# A nanobody against an iron-sulfur cluster assembly accessory protein

Our starting design was a nanobody that sat against several strands and a short helix of its target, an iron-sulfur cluster assembly accessory protein from Nitrososphaerota. Every structure and outcome here came from computer predictions of the interface, and none from measurement. Residues are numbered sequentially along each chain, without an antibody numbering scheme.

Target: MESFRITLTERAARKIKEYLASEGEGLALRVFIAGQGCCGYKYGMALDDEALEGDVVIHNNGVKIVVDKYSAQVLDNSEIDYIEDERGSGFTVKNPNEQSTCSCGGHHHALE

Starting nanobody: EVQLVESGGGLVQAGGSLRLSCVASGITEISGIMAWYRQPPGNERDWVATIIETKTFYADSVKGRFTVSRDNAKNTLYLQMNSLEPEDTATYYCWDVKYNIWGQGTLVTVSS

Folding the sequences together gives this model.
Amino acid sequence: MESFRITLTERAARKIKEYLASEGEGLALRVFIAGQGCCGYKYGMALDDEALEGDVVIHNNGVKIVVDKYSAQVLDNSEIDYIEDERGSGFTVKNPNEQSTCSCGGHHHALE
Amino acid sequence: EVQLVESGGGLVQAGGSLRLSCVASGITEISGIMAWYRQPPGNERDWVATIIETKTFYADSVKGRFTVSRDNAKNTLYLQMNSLEPEDTATYYCWDVKYNIWGQGTLVTVSS
Repeated sequence: MESFRITLTERAARKIKEYLASEGEGLALRVFIAGQGCCGYKYGMALDDEALEGDVVIHNNGVKIVVDKYSAQVLDNSEIDYIEDERGSGFTVKNPNEQSTCSCGGHHHALE
Repeated sequence: EVQLVESGGGLVQAGGSLRLSCVASGITEISGIMAWYRQPPGNERDWVATIIETKTFYADSVKGRFTVSRDNAKNTLYLQMNSLEPEDTATYYCWDVKYNIWGQGTLVTVSS
């Protein structure tokens, strides 16, 4: 049985819940492939109030996550984390389906 | 084999508008997730916009001025560019995220 999985670390889930609380009810985290760079995929994350036909809906670590059927084909088993350090803060995606030769893979993103 | 061909570029005065088209061939249906990128002269490609089915996401620099739309019956992706500025000068590429294919690009030049 092939099941789509995406997981949030505790840090990521906490941060997303903060955004969800400030934006209102009924929102989910939408995760998608925004593009492709030299070090793997570029990821987009946004708060979304409406699912599309064919979306994969996942509940993980207290967060409702939606992934379009196209992005889901390459995001399986990915882990989303939130990093704060001297260089900045943001979400990172560890995607086992990427083929990256750079040491810089998994960089942070801002929501929106 | 899937191919993308951009068109509609040209020379336009600042404040003007252009509509770019990206026509796909070799498939019965364009991917539900597609993107526009641009490459200013002497610079790297920058993300412009992504469309996932009916939802659209834009880079901050173009939000409010550019609109992405699609016509699935014609296998065509559009980029409507309004209020053009000289900084919008670039070769514009469409990208099919699922198949990881790019078009050949169409040059847009915005004169002051």

From the binder's CDR2, Thr50, Ile52 and Phe57 gathered around target Phe32, while Glu53 and Lys55 reached target Tyr70 and Asp48, respectively. CDR3 residues Trp95 and Asn100 met target Gln36, framework Tyr37 lay against target Gly35, and CDR1 Ile33 touched target Tyr70.

## Step 1: F57N

F57N, in CDR2, was expected to reduce affinity. The phenylalanine had rested on target Arg30, Phe32 and Ala46, and with asparagine no reliable pose emerged. A small polar amide was probably a poor substitute for a ring on this largely nonpolar patch.

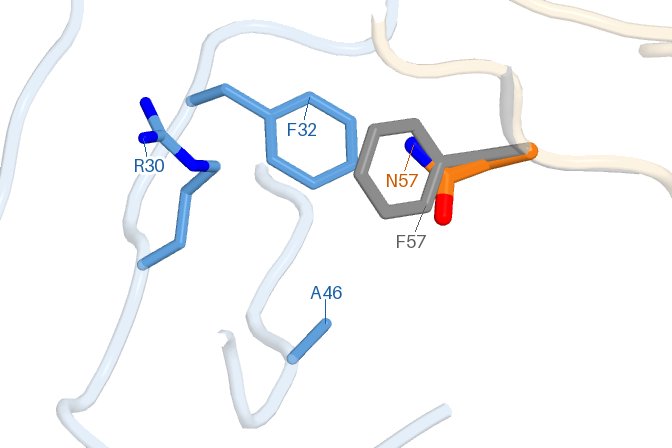
F57N laid onto the earlier design's pose near target Arg30, Phe32 and Ala46, with the old side chain gray, the new one orange and target residues blue. These views use one predicted model apiece and draw its polar contacts as dashes; a bond that most other predictions lack is treated as absent in the text.

## Step 2: V97L

The CDR3 edit V97L was expected to enhance affinity, and it became the running best. Valine had only grazed target Ile33, whereas leucine settled against both that residue and target Tyr70. One extra carbon apparently let it span the two hydrophobic side chains. Elsewhere, binder Trp47, Lys55 and Trp102 gained contacts.

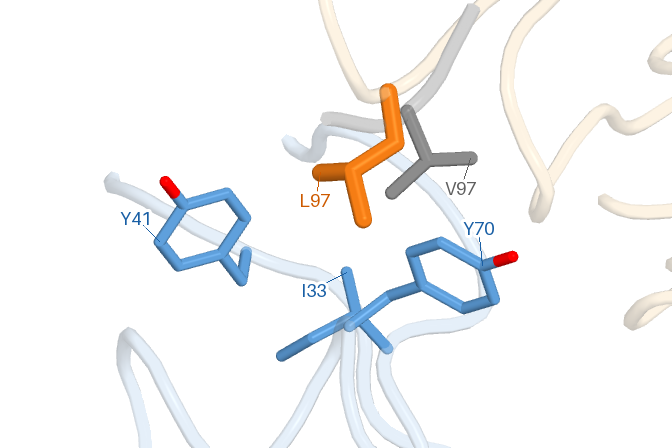
V97L beside target Ile33, Tyr41 and Tyr70.

## Step 3: E53Y

Back in CDR2, E53Y lowered predicted affinity and was dropped. Like glutamate, tyrosine lay against target Leu52 and Tyr70, but it made no hydrogen bond to the latter. Binder Trp47 and Lys55 also lost their new contacts, so the bulky ring may have disturbed the wider fit.

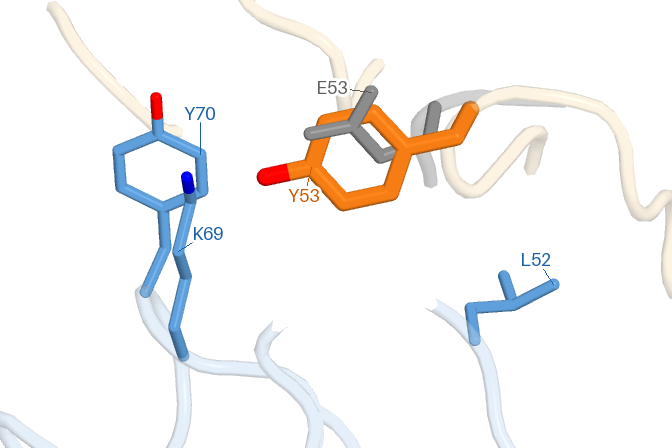
E53Y with target Leu52, Lys69 and Tyr70.

## Step 4: W95F

Weaker binding was also expected from W95F in CDR3. Tryptophan had covered target Ile33, Gly35 and Gln36, while phenylalanine only brushed Gln36. Glycine leaves the backbone exposed, and the broad indole probably covered that flat stretch better than a single ring could.

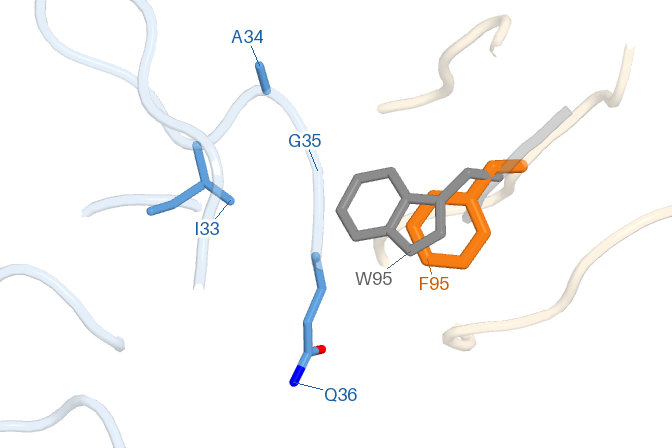
W95F alongside target Ile33, Ala34, Gly35 and Gln36.

## Step 5: Y58V

Y58V, in CDR2, left expected affinity essentially unchanged and was not kept. Neither tyrosine nor valine made a consistent contact with the target, which likely explains why size mattered so little here.

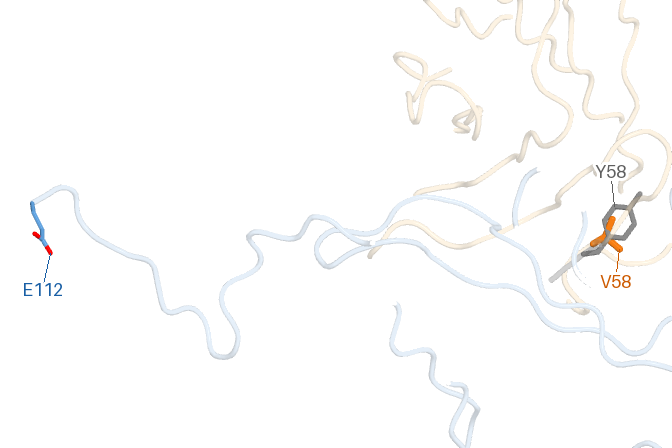
Y58V shown with target Glu112.

## Step 6: K55S

The CDR2 edit K55S was expected to reduce affinity, so lysine stayed. It had formed salt bridges with target Asp48 and Glu50, hydrogen-bonded to the Glu50 backbone, and touched target Arg30 and Leu52. Serine managed only a hydrogen bond to Glu50. This acidic patch seemed to suit a long, positively charged side chain.

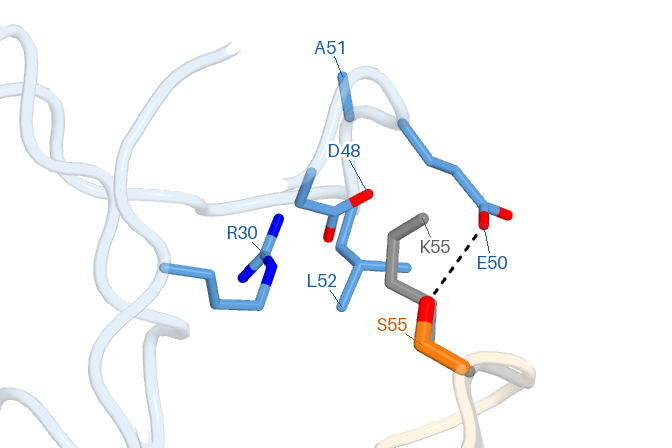
K55S near target Arg30, Asp48, Glu50, Ala51 and Leu52.

## Step 7: E53P

With E53P, affinity was expected to rise, and the edit joined V97L in the running best. Proline kept glutamate's contact with target Leu52 but let go of target Tyr70, hydrogen bond included. The pose shifted: binder Ile33 moved from target Tyr70 to Phe32, and binder Thr54 gained a hydrogen bond to target Asp48. Proline restricts the backbone and may have held CDR2 in a more favorable shape. The lost hydrogen bond alone was therefore unlikely to explain the tyrosine result.

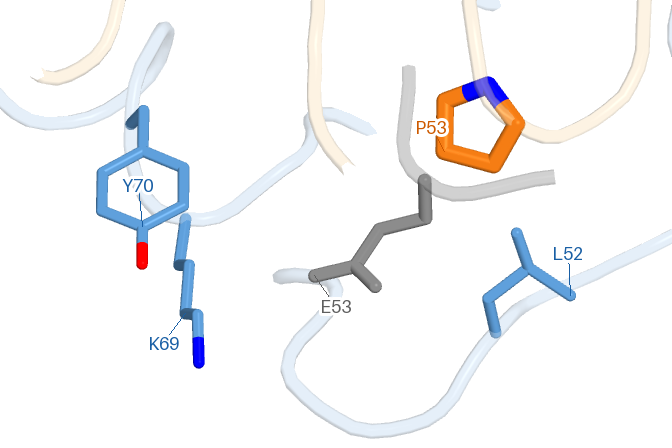
E53P with target Leu52, Lys69 and Tyr70.

## Step 8: W95S

A large drop in predicted affinity followed W95S, which was discarded. Tryptophan had been lying over target Gly35 and Gln36, and the serine variant could not be placed with confidence. As with phenylalanine, the likely cost was lost surface, and serine gave up far more.

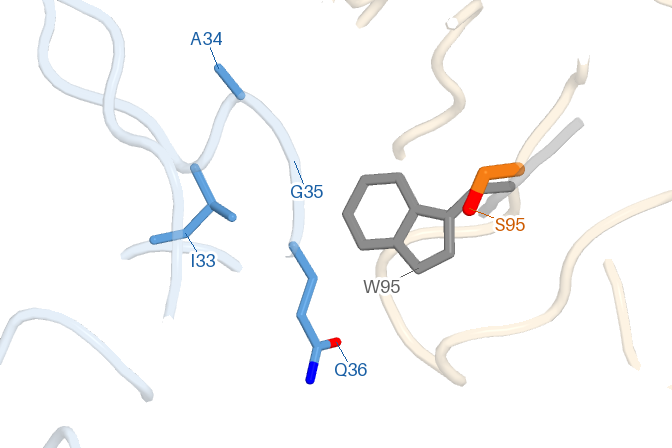
W95S alongside target Ile33, Ala34, Gly35 and Gln36.

## Step 9: T54N

T54N, in CDR2, was expected to reduce affinity sharply and was set aside. Threonine had hydrogen-bonded to target Asp48 and touched target Glu50 and Leu52; asparagine retained only Leu52. An amide can donate hydrogen bonds too, but threonine's short reach probably placed its hydroxyl where the carboxylate could use it.

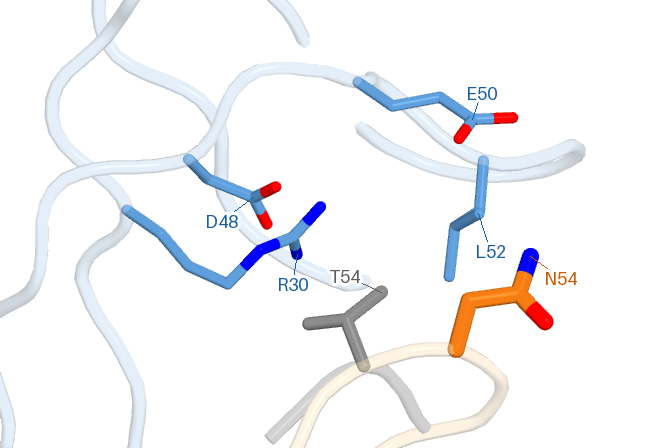
T54N among target Arg30, Asp48, Glu50 and Leu52.

## Step 10: F57N

Tried on the current running best, F57N was expected to weaken binding greatly. Phenylalanine now contacted target Phe32, Ala46 and Glu112, and asparagine again yielded no dependable pose. The shifted interface seemed to need the ring as well, so it stayed.

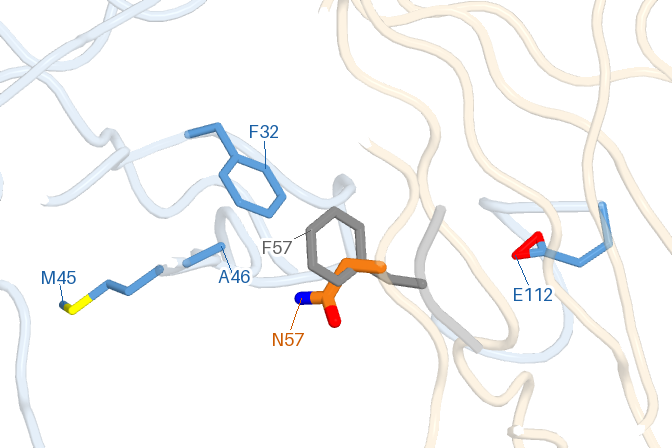
F57N near target Phe32, Met45, Ala46 and Glu112.

## Step 11: I52L

Expected affinity fell steeply with I52L in CDR2, and isoleucine was retained. Leucine preserved the contact with target Phe32 and added one with target Asp68. However, binder Ile33 lost target Phe32, and binder Tyr37 lost its hydrogen bond to the target Gln36 backbone. Moving the side chain's branch point may have unsettled the fit, although other contacts were gained and the size of the drop remained unexplained.

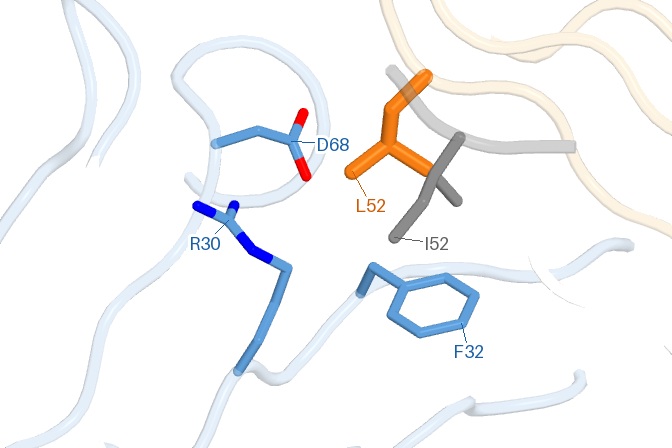
I52L with target Arg30, Phe32 and Asp68.

## Step 12: L97Y

In CDR3, L97Y was expected to reduce affinity substantially and was not adopted. Tyrosine kept leucine's partners, target Ile33 and Tyr70, and also reached target Tyr41 and Val74. But the pose shifted, separating binder Ile33 from target Phe32 and binder Pro53 from target Leu52. The ring may have fitted only at its neighbors' expense.

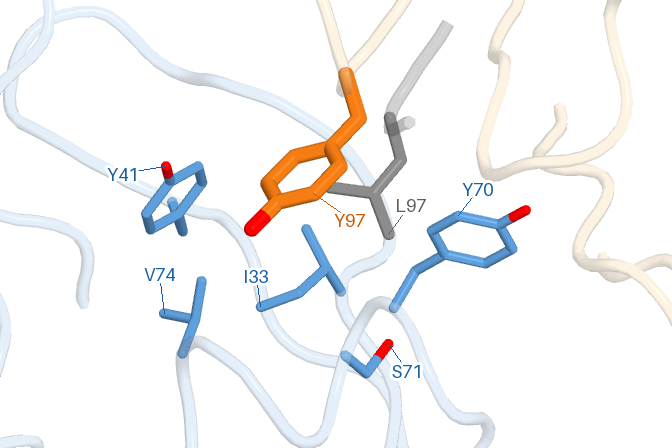
L97Y among target Ile33, Tyr41, Tyr70, Ser71 and Val74.

## Step 13: F57Y

F57Y brought a severe loss of predicted affinity, leaving the running best unchanged. Phenylalanine had sat against target Phe32, Ala46 and Glu112, but adding one hydroxyl left no trustworthy pose. An aromatic ring was apparently not enough; the site may have lacked room or a partner for the polar tip.

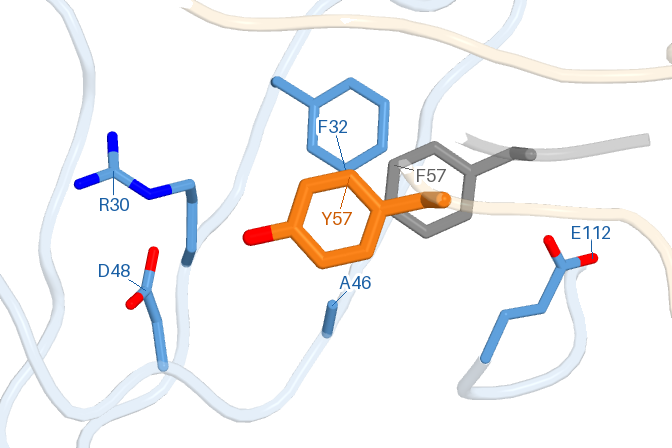
F57Y near target Arg30, Phe32, Ala46, Asp48 and Glu112.

## Step 14: L97F

Much weaker binding was expected for L97F, so leucine remained. Phenylalanine touched the same four target residues as tyrosine had, while binder Ile33, Thr54 and Lys98 each lost a contact. With both rings faring poorly, bulk or shape was a likelier cause than the hydroxyl.

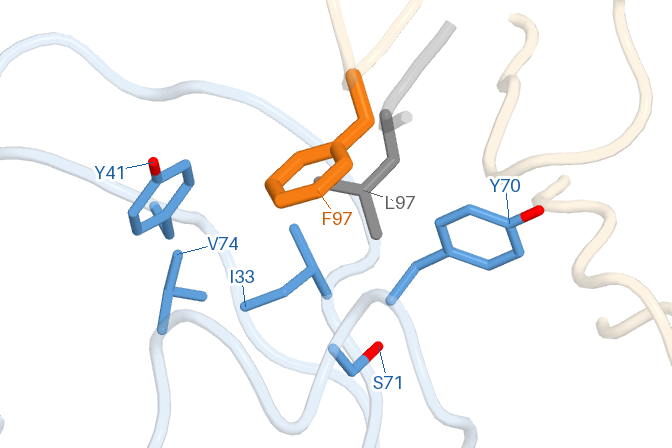
L97F among target Ile33, Tyr41, Tyr70, Ser71 and Val74.

## Step 15: I33N

The CDR1 edit I33N was expected to enhance affinity and entered the running best. The binder's isoleucine had simply leaned on target Phe32. Asparagine instead hydrogen-bonded to target Asp68, Ser71 and the backbone of target Ile33, which binder Trp95 now touched again. Able both to donate and to accept hydrogen bonds, the amide probably satisfied polar groups that a hydrocarbon could not.

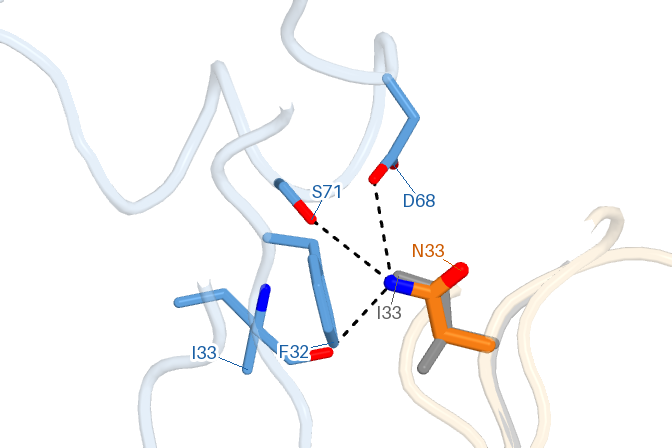
Binder I33N with target Phe32, Ile33, Asp68 and Ser71.

## Step 16: F57G

F57G was expected to reduce affinity drastically and was not carried forward. Of phenylalanine's partners, target Phe32, Ala46 and Glu112, glycine kept only a faint touch on the last. Removing the side chain presumably left the nonpolar patch uncovered.

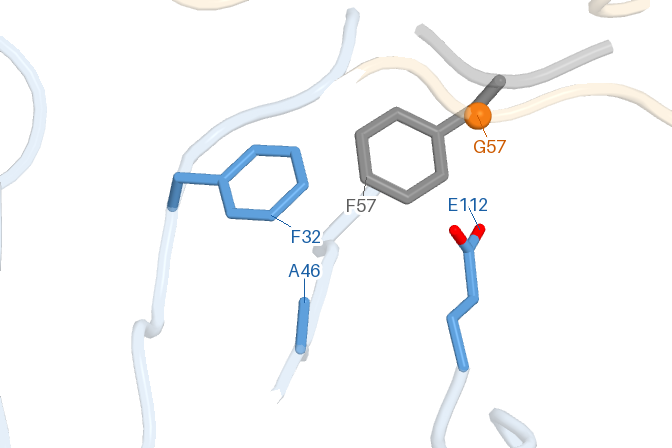
F57G near target Phe32, Ala46 and Glu112.

## Step 17: P53D

Predicted affinity declined with P53D, so proline stayed. Aspartate left target Leu52 to contact and hydrogen-bond to target Tyr70. The pose shifted, breaking hydrogen bonds from binder Asn33 to target Asp68 and from binder Tyr37 to the target Gln36 backbone. Once again, loop shape seemed to matter more than a bond to Tyr70.

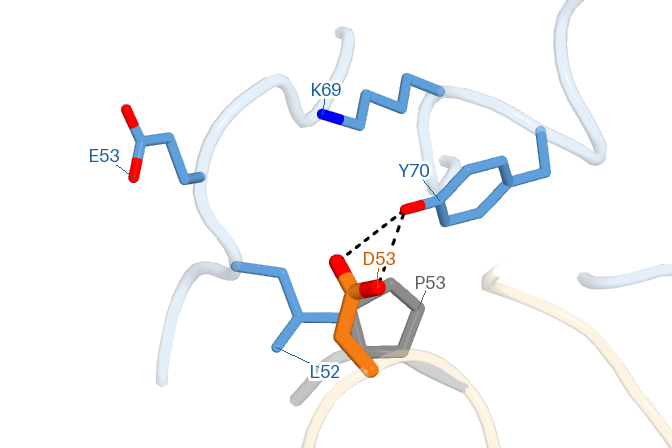
P53D with target Leu52, Glu53, Lys69 and Tyr70, the old binder laid onto the new pose.

## The final design

The overall best carried I33N/E53P/V97L. It was expected to bind far more strongly than the starting nanobody, and its interface was predicted with confidence.

Final nanobody: EVQLVESGGGLVQAGGSLRLSCVASGITEISGNMAWYRQPPGNERDWVATIIPTKTFYADSVKGRFTVSRDNAKNTLYLQMNSLEPEDTATYYCWDLKYNIWGQGTLVTVSS

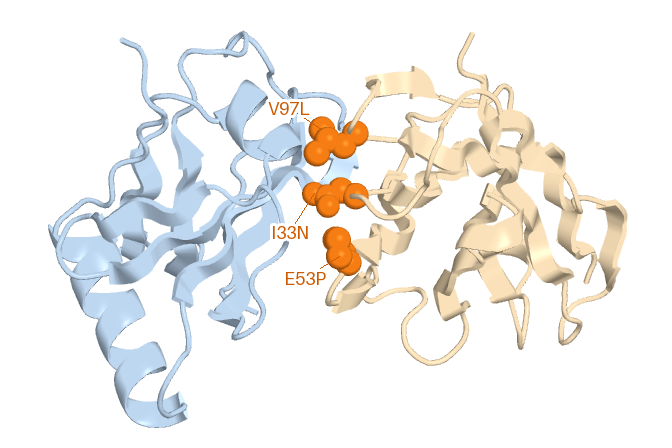
The whole final complex, with the target pale blue, the binder pale orange and side chains that differ from the start as orange spheres.

## What this target wants

The predictions favored closely fitted hydrophobic side chains on the binder: Phe57 and Ile52 against target Phe32, the broad Trp95 over target Gly35 and Gln36, and the medium-sized Leu97 against target Ile33 and Tyr70.

Around these, they favored well-placed polar groups: binder Asn33 for target Asp68, Ser71 and the nearby backbone, and binder Thr54 and Lys55 at the acidic patch around target Asp48, although Lys55 was tested only before the pose shifted. Proline suited binder position 53, perhaps by shaping the loop.

The edits to avoid were smaller residues at binder position 95, rings at 97, smaller or more polar residues at 57, tyrosine or an acid at 53, and serine at 55. Even modest swaps such as I52L and T54N were costly in the models, and extra contacts at one position often failed to help when others were lost elsewhere.